# Fitting an antibody to a charged helix and loop on YitI

This site on YitI, an uncharacterized N-acetyltransferase from Bacillus subtilis, posed a mixed chemical problem. A helix carried acidic and basic side chains close together, and the neighbouring loop offered a proline, a histidine and exposed backbone. Covering such a surface displaces water, so a binder has to supply replacement hydrogen bonds as well as a matching shape.

The target sequence: MLEVKTISVEDTYEIRHRILRPHQSIEQCKYKEDHAEGSFHLGVFYDGTLISIASFSPQSQPLLTEASAYRLRGMATLEGYRDQKAGSTLIKHAEHKLAESGVQAVWCNARHHVKGYYAKLGWKELGEPFDIPGIGNHIVMYKTLRTSR

The starting antibody Fv: VH: EVQLQESGPSLVKPSQTLSLTCSVTGDSVTRNYWSWIRKFPGNKLEYMGYIVYDGGTIYHPSLKSRISITRDTSKNQYYLQLNSVTTEDTATYYCASMYLYVWGAGTTVTVSS VL: DIVLTQSPATLSVTPGDSVSLSCRASQSVDSFLHWYQQKSHESPRLLIKYASKLYSGIPSRFSGSGSGTDFTLSINSVETEDFGMYFCQQSYSNTYTFGGGTKLEIK

Co-folded model of the target and the binder:
């Protein structure tokens, strides 16, 4: 049913646009670090249809002490598929992939009202809540990764 | 399978409002984003605008003062209204998914006295 | 507005010929350039997304290339079913625009 695959960044643009920035142009759905060395993009496919995406880039977080960290951005799932656990499946796959690569932590700027979703996946809050003007209240969520080797 | 079908008048008089309906089957009108496109005589295509999940709209700037795209979730339909039409609005009108993967069959509208 | 200029306006070819259709943008559209075919009395059909990605179900004789301002749709060994209009379309800006089209016709 669900299959997680590495995808190109170009494969993320329609879902980023449709779900995260529907009132902006699709070219504004690029992130600065999309092509940075070590960045990767994941997609979840339901019966061959791409339904969920996220992007991961090497990026430190000032409050994390781990030397090697990745930032999660652009987590989005198509409406009508959110009951398939696509997002949690994607994140668990990414955690395994990052841990195998020796990455020590993964983090994101989560909207405050969805922090419980990440908490159920074993992610923890970091620092104080903060406002992003025009977007709302956020909290850093992170997870320490164990290297399999 | 998603299917789109346009319906509405084939003839509209100048200065009237052109009103078209797109009927959607195989998807919910609230689950996807939907657009209107027209093709003028001479094969010029124009993307008119689209409607998103929350009912918000984005319109071509040249049409912004005259165009309205709306939807009715209970009928699984979305609509085009184009006010104050002229003969220059004579075209074949298409409904389509926002990224143009799926198109309706098209309906030809003539604006004539 | 981003203007897309297609050339030539008309191509007259014999089935079996290989052809290239040009689309030139007035400014960079990166890879946000798409190709459609429209046969007489039909709606447009998507061929190529994002400059070079062949859409599912489209024959492999179709291919796309280019980035920035200059784009090409290629048809290797034209078949009789390929005659019709071809349009490029950019999605770089919120004001999507189409090229004027190239008519592919039998010689």
């Amino acid at each position: 049913m669900l299959e997680v695959k590495t995808i190109s960044v170009e494969d993320t643009y329609e879902i980023r646009h449709r779900i995260l920035r529907p009132h902006q142009s699709i070219e504004q759905c690029k992130y600065k670090e999309d092509h940075a060395e070590g960045s990767f993009h994941l997609g979840v496919f339901y019966d061959g249809t791409l339904i969920s995406i996220a992007s991961f880039s090497p990026q430190s977080q000032p409050l994390l002490t781990e030397a090697s960290a990745y930032r999660l951005r652009g987590m989005a799932t198509l409406e009508g598929y959110r009951d398939q656990k696509a997002g949690s499946t994607l994140i668990k796959h990414a955690e395994h992939k990052l841990a195998e690569s020796g990455v020590q932590a993964v983090w994101c700027n989560a909207r405050h009202h969805v922090k419980g979703y990440y908490a159920k996946l074993g992610w923890k809050e970091l620092g104080e809540p903060f406002d992003i003007p025009g977007i709302g209240n956020h909290i850093v969520m992170y997870k320490t990764l164990r290297t399999s080797r | 399978e998603v299917q789109l079908q346009e319906s509405g008048p084939s003839l509209v008089k100048p200065s009237q409002t052109l009103s078209l309906t797109c009927s959607v089957t195989g998807d919910s009108v609230t689950r996807n984003y939907w657009s209107w496109i027209r093709k003028f005589p001479g094969n010029k295509l124009e993307y008119m605008g689209y409607i998103v999940y929350d009912g918000g709209t984005i319109y071509h700037p040249s049409l912004k003062s005259r165009i309205s795209i709306t939807r009715d979730t209970s009928k699984n339909q979305y609509y085009l209204q184009l006010n104050s039409v002229t003969t220059e609005d004579t075209a074949t009108y298409y409904c389509a998914s926002m990224y143009l993967y799926v198109w309706g069959a098209g309906t030809t509208v003539t604006v004539s006295s | 507005d981003i203007v897309l200029t297609q050339s030539p306006a008309t191509l007259s070819v014999t089935p079996g010929d290989s052809v290239s259709l040009s689309c030139r943008a007035s400014q960079s559209v990166d890879s946000f350039l798409h190709w459609y075919q429209q046969k007489s009395h039909e709606s447009p059909r998507l061929l190529i997304k994002y400059a070079s990605k062949l859409y599912s179900g489209i024959p492999s004789r179709f291919s796309g290339s280019g980035s920035g301002t200059d784009f090409t749709l290629s048809i290797n060994s034209v078949e009789t079913e390929d005659f019709g209009m071809y349009f490029c379309q950019q999605s770089y800006s919120n004001t999507y625009t189409f090229g004027g089209g190239t008519k592919l016709e039998i010689k």

All structures and binding effects here came from computer prediction, with none measured at the bench. Numbering is sequential along each chain, and antibody residues are marked VH or VL. Each design was made from the parent, meaning the best design up to that point.

## The starting contacts along the helix and loop

With VH R31L/Y33P, predicted binding was greatly reduced. Both CDR-H1 residues had hydrogen-bonded to target R18, and the tyrosine had also packed against it. Proline removes that ring and constrains the backbone, which may have distorted the loop, but the mutant could not be placed reliably on the target.

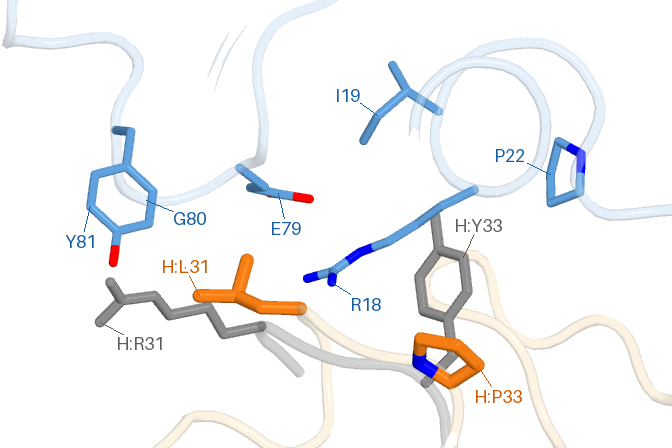
VH R31L/Y33P is overlaid on the parent's pose near target R18, P22 and E79, with old side chains gray, new ones orange and target residues blue. In every panel, a dashed line is a polar contact in that particular model; some don't hold up in repeat predictions, and the text doesn't count them.

The modelled interface deteriorated sharply with VH Y50I and VL Y92S. VH Y50 had hydrogen-bonded to the backbone of target P22, while VL Y92 had rested against target E27. No dependable complex emerged, leaving it unclear which tyrosine was missed more.

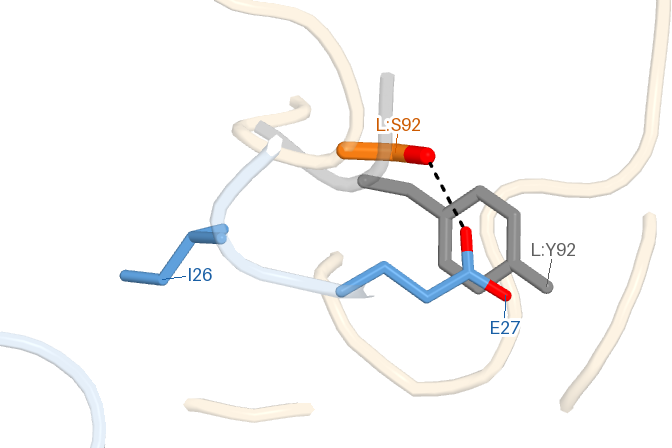
VL Y92S is shown beside target I26 and E27.

VL D30N/Y50P greatly reduced predicted binding. VL D30 had formed a salt bridge with target K30, and VL Y50 had both covered and hydrogen-bonded to target E14. The mutant's position was uncertain, but asparagine lacks the charge, and proline the aromatic ring and hydroxyl, that those contacts used.

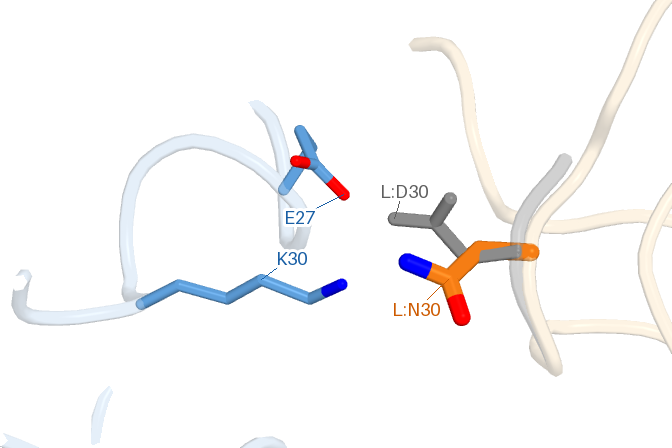
VL D30N appears with target E27 and K30.

## The light chain around target D11 and I26

VL K53R/S91L improved the modelled interface and became the parent. In CDR-L2, arginine preserved lysine's hydrogen bond to target S8 and salt bridge with target D11. In CDR-L3, leucine packed against target I26, which serine had only grazed. That hydrophobic contact was a plausible source of the gain, although the mutations were not separated and VH Y33 also shifted toward target H17 and P22.

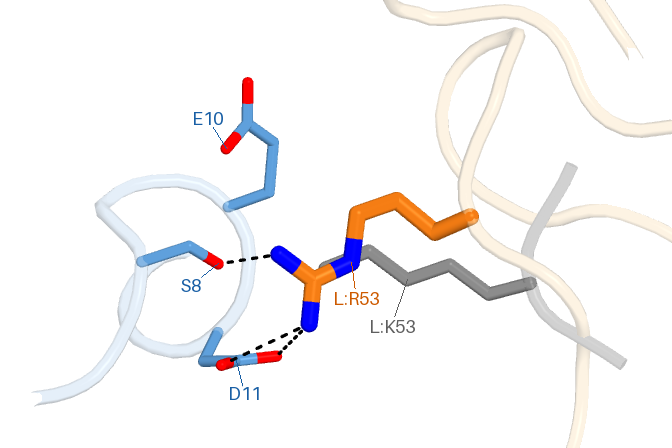
VL K53R is drawn with target S8, E10 and D11.

Predicted binding was reduced by VH D54E with the reversion VL L91S. The longer glutamate lost aspartate's hydrogen bond to target H23, and serine gave up the packing on target I26. Either loss could have mattered, and keeping the same charge had not kept the same contact.

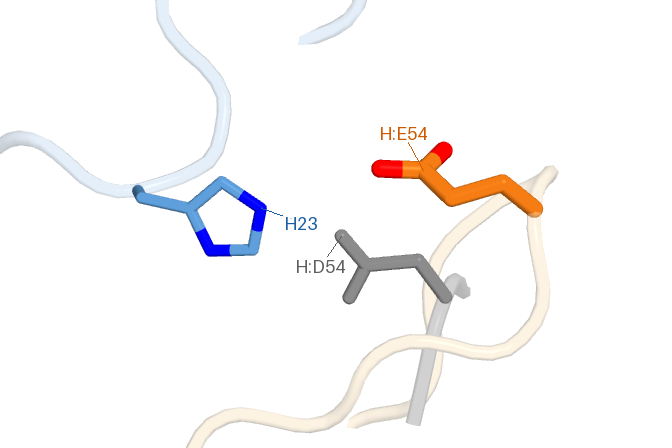
VH D54E is shown next to target H23.

With VH Y53F and VL Y50R, the modelled interface deteriorated severely. Phenylalanine stayed against target P22 but lost the tyrosine's packing and backbone hydrogen bond at target R18. Arginine formed salt bridges with target E10 and D11, giving up a hydrogen bond to target E14 and packing on target Y13 and I26. VL D30 also came close to the like-charged target E10. The new salt bridges apparently could not offset these changes.

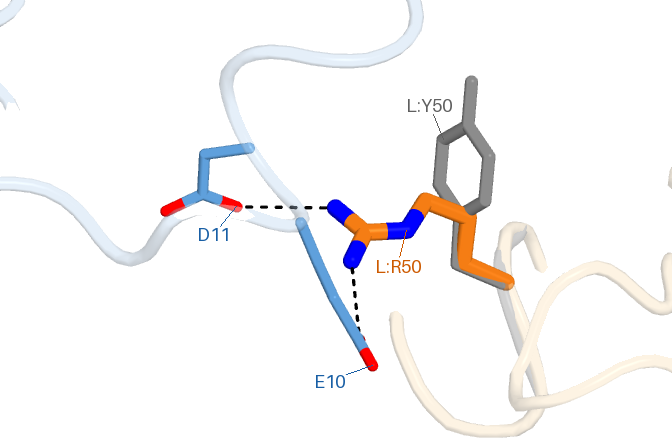
VL Y50R is seen near target E10 and D11, with the parent overlaid on the new pose.

## The heavy chain around target H17 and P22

VH Y33I/M98R greatly improved predicted binding, and both mutations were carried forward. VH Y33 had hydrogen-bonded to target H17 and the P22 backbone, whereas isoleucine hardly reached the target. VH R98 in CDR-H3 took over those partners from a position where methionine had made no stable contact. Its long, hydrogen-donating side chain may have served them better. VH V52 also gained packing on target P22, although VL K49 lost its salt bridge with target E14.

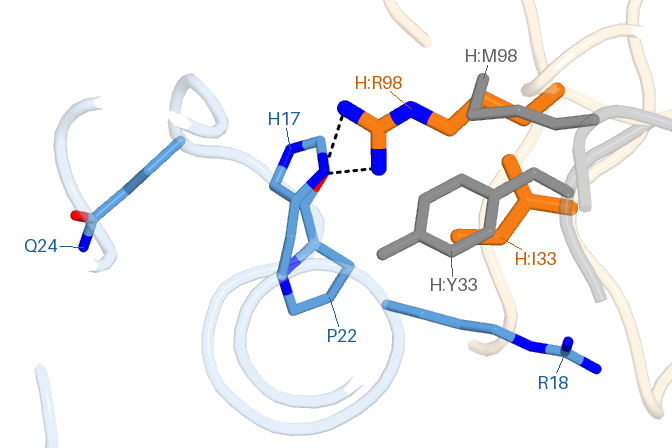
VH Y33I/M98R is shown with target H17, R18, P22 and Q24, with the parent overlaid on the new pose.

Combining VH R98I with VL Y50I made the modelled interface deteriorate sharply. Neither isoleucine kept a lasting contact with the target. The arginine's bonds to target H17 and P22 disappeared, along with the tyrosine's contacts with target E14 and I26. Isoleucine was probably too short and nonpolar for either role.

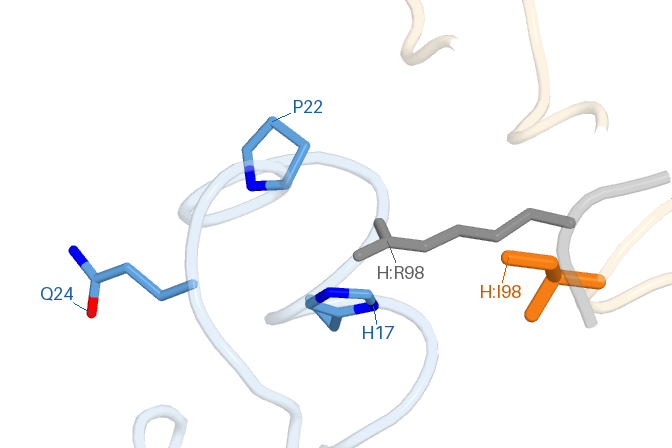
VH R98I appears beside target H17, P22 and Q24.

Predicted binding was improved by VH I33H/Y50V, which became the new parent. Histidine packed against target R18 and P22 and hydrogen-bonded to the R18 backbone, suggesting that a compact polar ring suited this spot. Valine made no consistent contact, but VH Y50 had by then only brushed target P22, so there may have been little to lose.

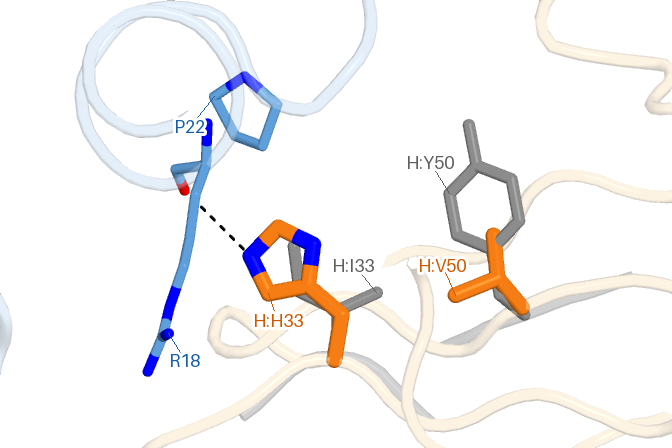
VH I33H/Y50V is drawn with target R18 and P22.

## The edges at target H23, K30 and E79

The modelled interface deteriorated with VH D54H and VL F32H. VH H54 lost the aspartate's hydrogen bond and close fit to target H23. VL H32 gained a hydrogen bond to target K30 and stayed against target I26, but no longer covered target Y13 and E27. That broad patch may have favored the more hydrophobic phenylalanine.

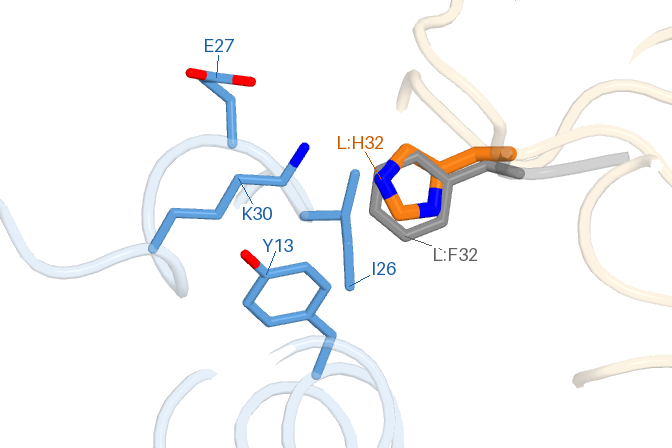
VL F32H is shown among target Y13, I26, E27 and K30.

VH R98T with VL Y50N greatly reduced predicted binding. Both replacements were polar, yet probably too short to reproduce the arginine's bonds to target H17 and P22 or the tyrosine's bond to target E14. The predicted complex was too uncertain to confirm this.

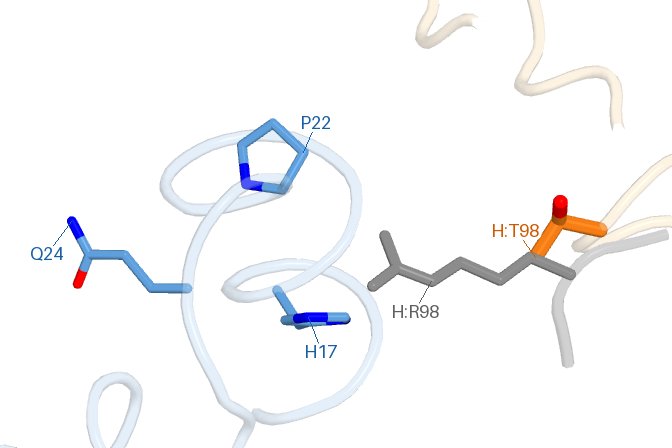
VH R98T is seen with target H17, P22 and Q24.

Predicted binding was essentially unchanged by VH R31E and VL R53K, so the parent was retained. VH E31 still packed against target E79 and bonded to target R18 through its own backbone, which may explain why a charge reversal was tolerated. Lysine maintained the salt bridge with target D11.

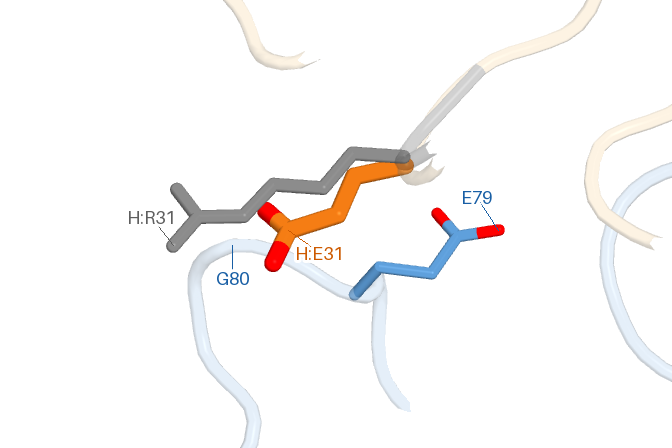
VH R31E appears next to target E79 and G80.

## CDR-H3 against the helix

With VH Y53W/Y99P, the modelled interface deteriorated. Tryptophan remained on target P22 but lost the hydrogen bond to the target I19 backbone. VH Y99 had stretched across target E14, H17 and R18, hydrogen-bonding to H17 and the R18 backbone, while proline reached only E14. Both tyrosines had combined packing with polar bonding, and losing that combination was a likely cost.

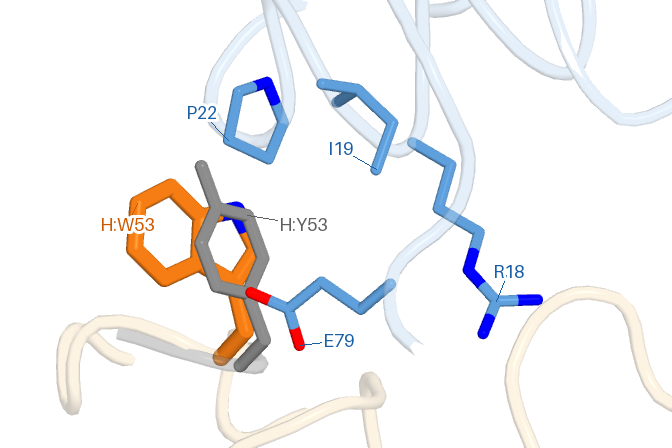
VH Y53W is drawn with target R18, I19, P22 and E79.

Predicted binding was sharply reduced by VH Y99L/Y101E. Leucine, like proline before it, touched only target E14. VH Y101 had packed against and hydrogen-bonded to that same glutamate, and its replacement put a negative charge beside it. Repulsion probably compounded the loss of the rings, even though VL K49 regained its salt bridge.

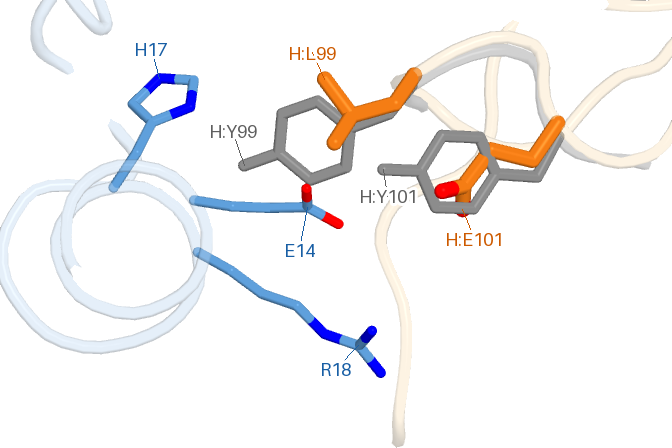
VH Y99L/Y101E is shown facing target E14, H17 and R18.

VH R98Y and VL N94K together made the modelled interface deteriorate severely. Tyrosine engaged target E14 and R18 instead of H17 and P22, and neighbouring VH Y99 lost its bond to the target R18 backbone. Lysine bonded to the backbone of target H23 rather than Q24 while staying against S25. These substitute contacts seemed a poor exchange, though neither mutation could be blamed alone.

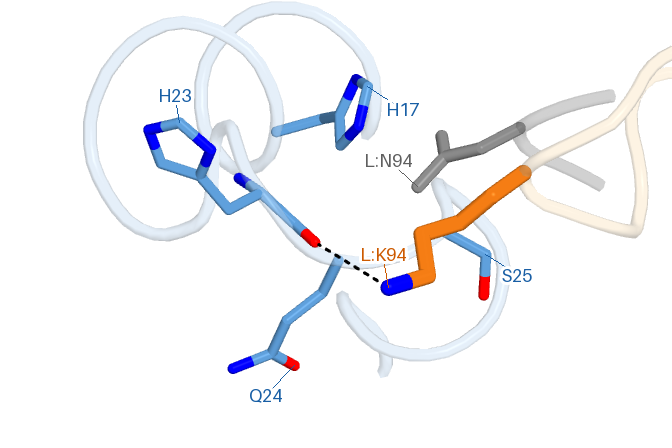
VL N94K appears with target H17, H23, Q24 and S25.

VH R98E with VL D30Q reduced predicted binding. Glutamate formed a salt bridge with target R18 but abandoned target H17 and P22. Glutamine turned the salt bridge with target K30 into a hydrogen bond. The new charge pair may have made up for only part of these losses.

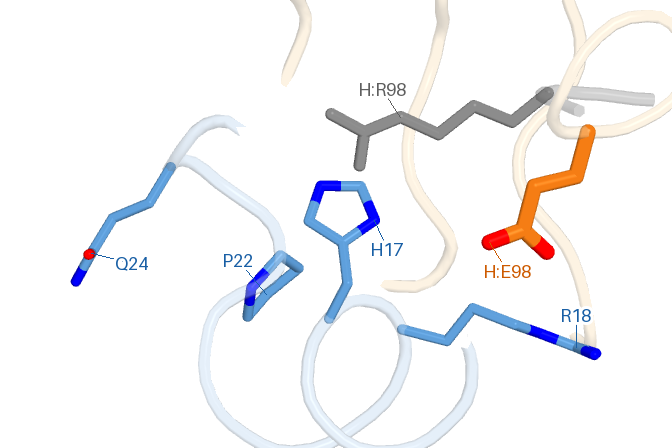
VH R98E is shown near target H17, R18, P22 and Q24.

## What this surface wants from a binder

The best design carried VH Y33H/Y50V/M98R and VL K53R/S91L. Its interface was modelled with confidence, and its predicted binding was greatly improved over the start.

Its sequence: VH: EVQLQESGPSLVKPSQTLSLTCSVTGDSVTRNHWSWIRKFPGNKLEYMGVIVYDGGTIYHPSLKSRISITRDTSKNQYYLQLNSVTTEDTATYYCASRYLYVWGAGTTVTVSS VL: DIVLTQSPATLSVTPGDSVSLSCRASQSVDSFLHWYQQKSHESPRLLIKYASRLYSGIPSRFSGSGSGTDFTLSINSVETEDFGMYFCQQLYSNTYTFGGGTKLEIK

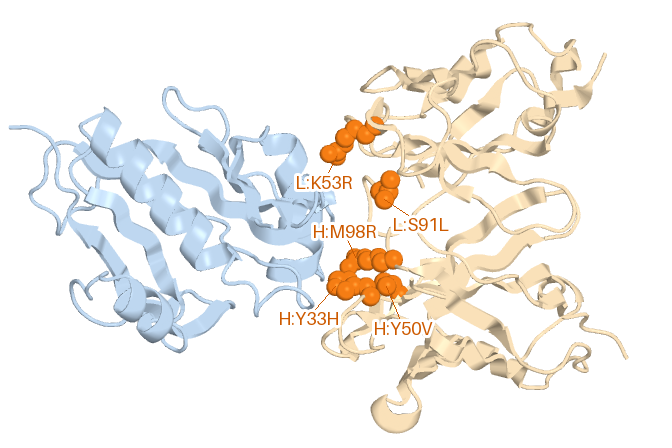
The whole final complex shows the target in pale blue and the antibody in pale orange, with side chains that differ from the start as orange spheres.

At the centre, the predictions favored arginine at VH 98 to link target H17 with the P22 backbone, accompanied by histidine at VH 33 against target R18 and P22. They favored tyrosines at VH 99, VH 101 and VL 50, which covered the helix around target E14 while supplying hydrogen bonds. Toward the loop, they favored tyrosine at VH 53 against target P22 and a short aspartate at VH 54 for target H23.

Around target I26, the preference was for hydrophobic side chains, namely VL F32 and L91. Charge pairs flanked that patch, with VL D30 facing target K30 and either lysine or arginine at VL 53 facing target D11.

The predictions disfavored prolines in place of contacting tyrosines, an acid beside target E14, and new salt bridges gained at the expense of existing packing and hydrogen bonds. Because the mutations came in pairs, each single-position preference remains an inference.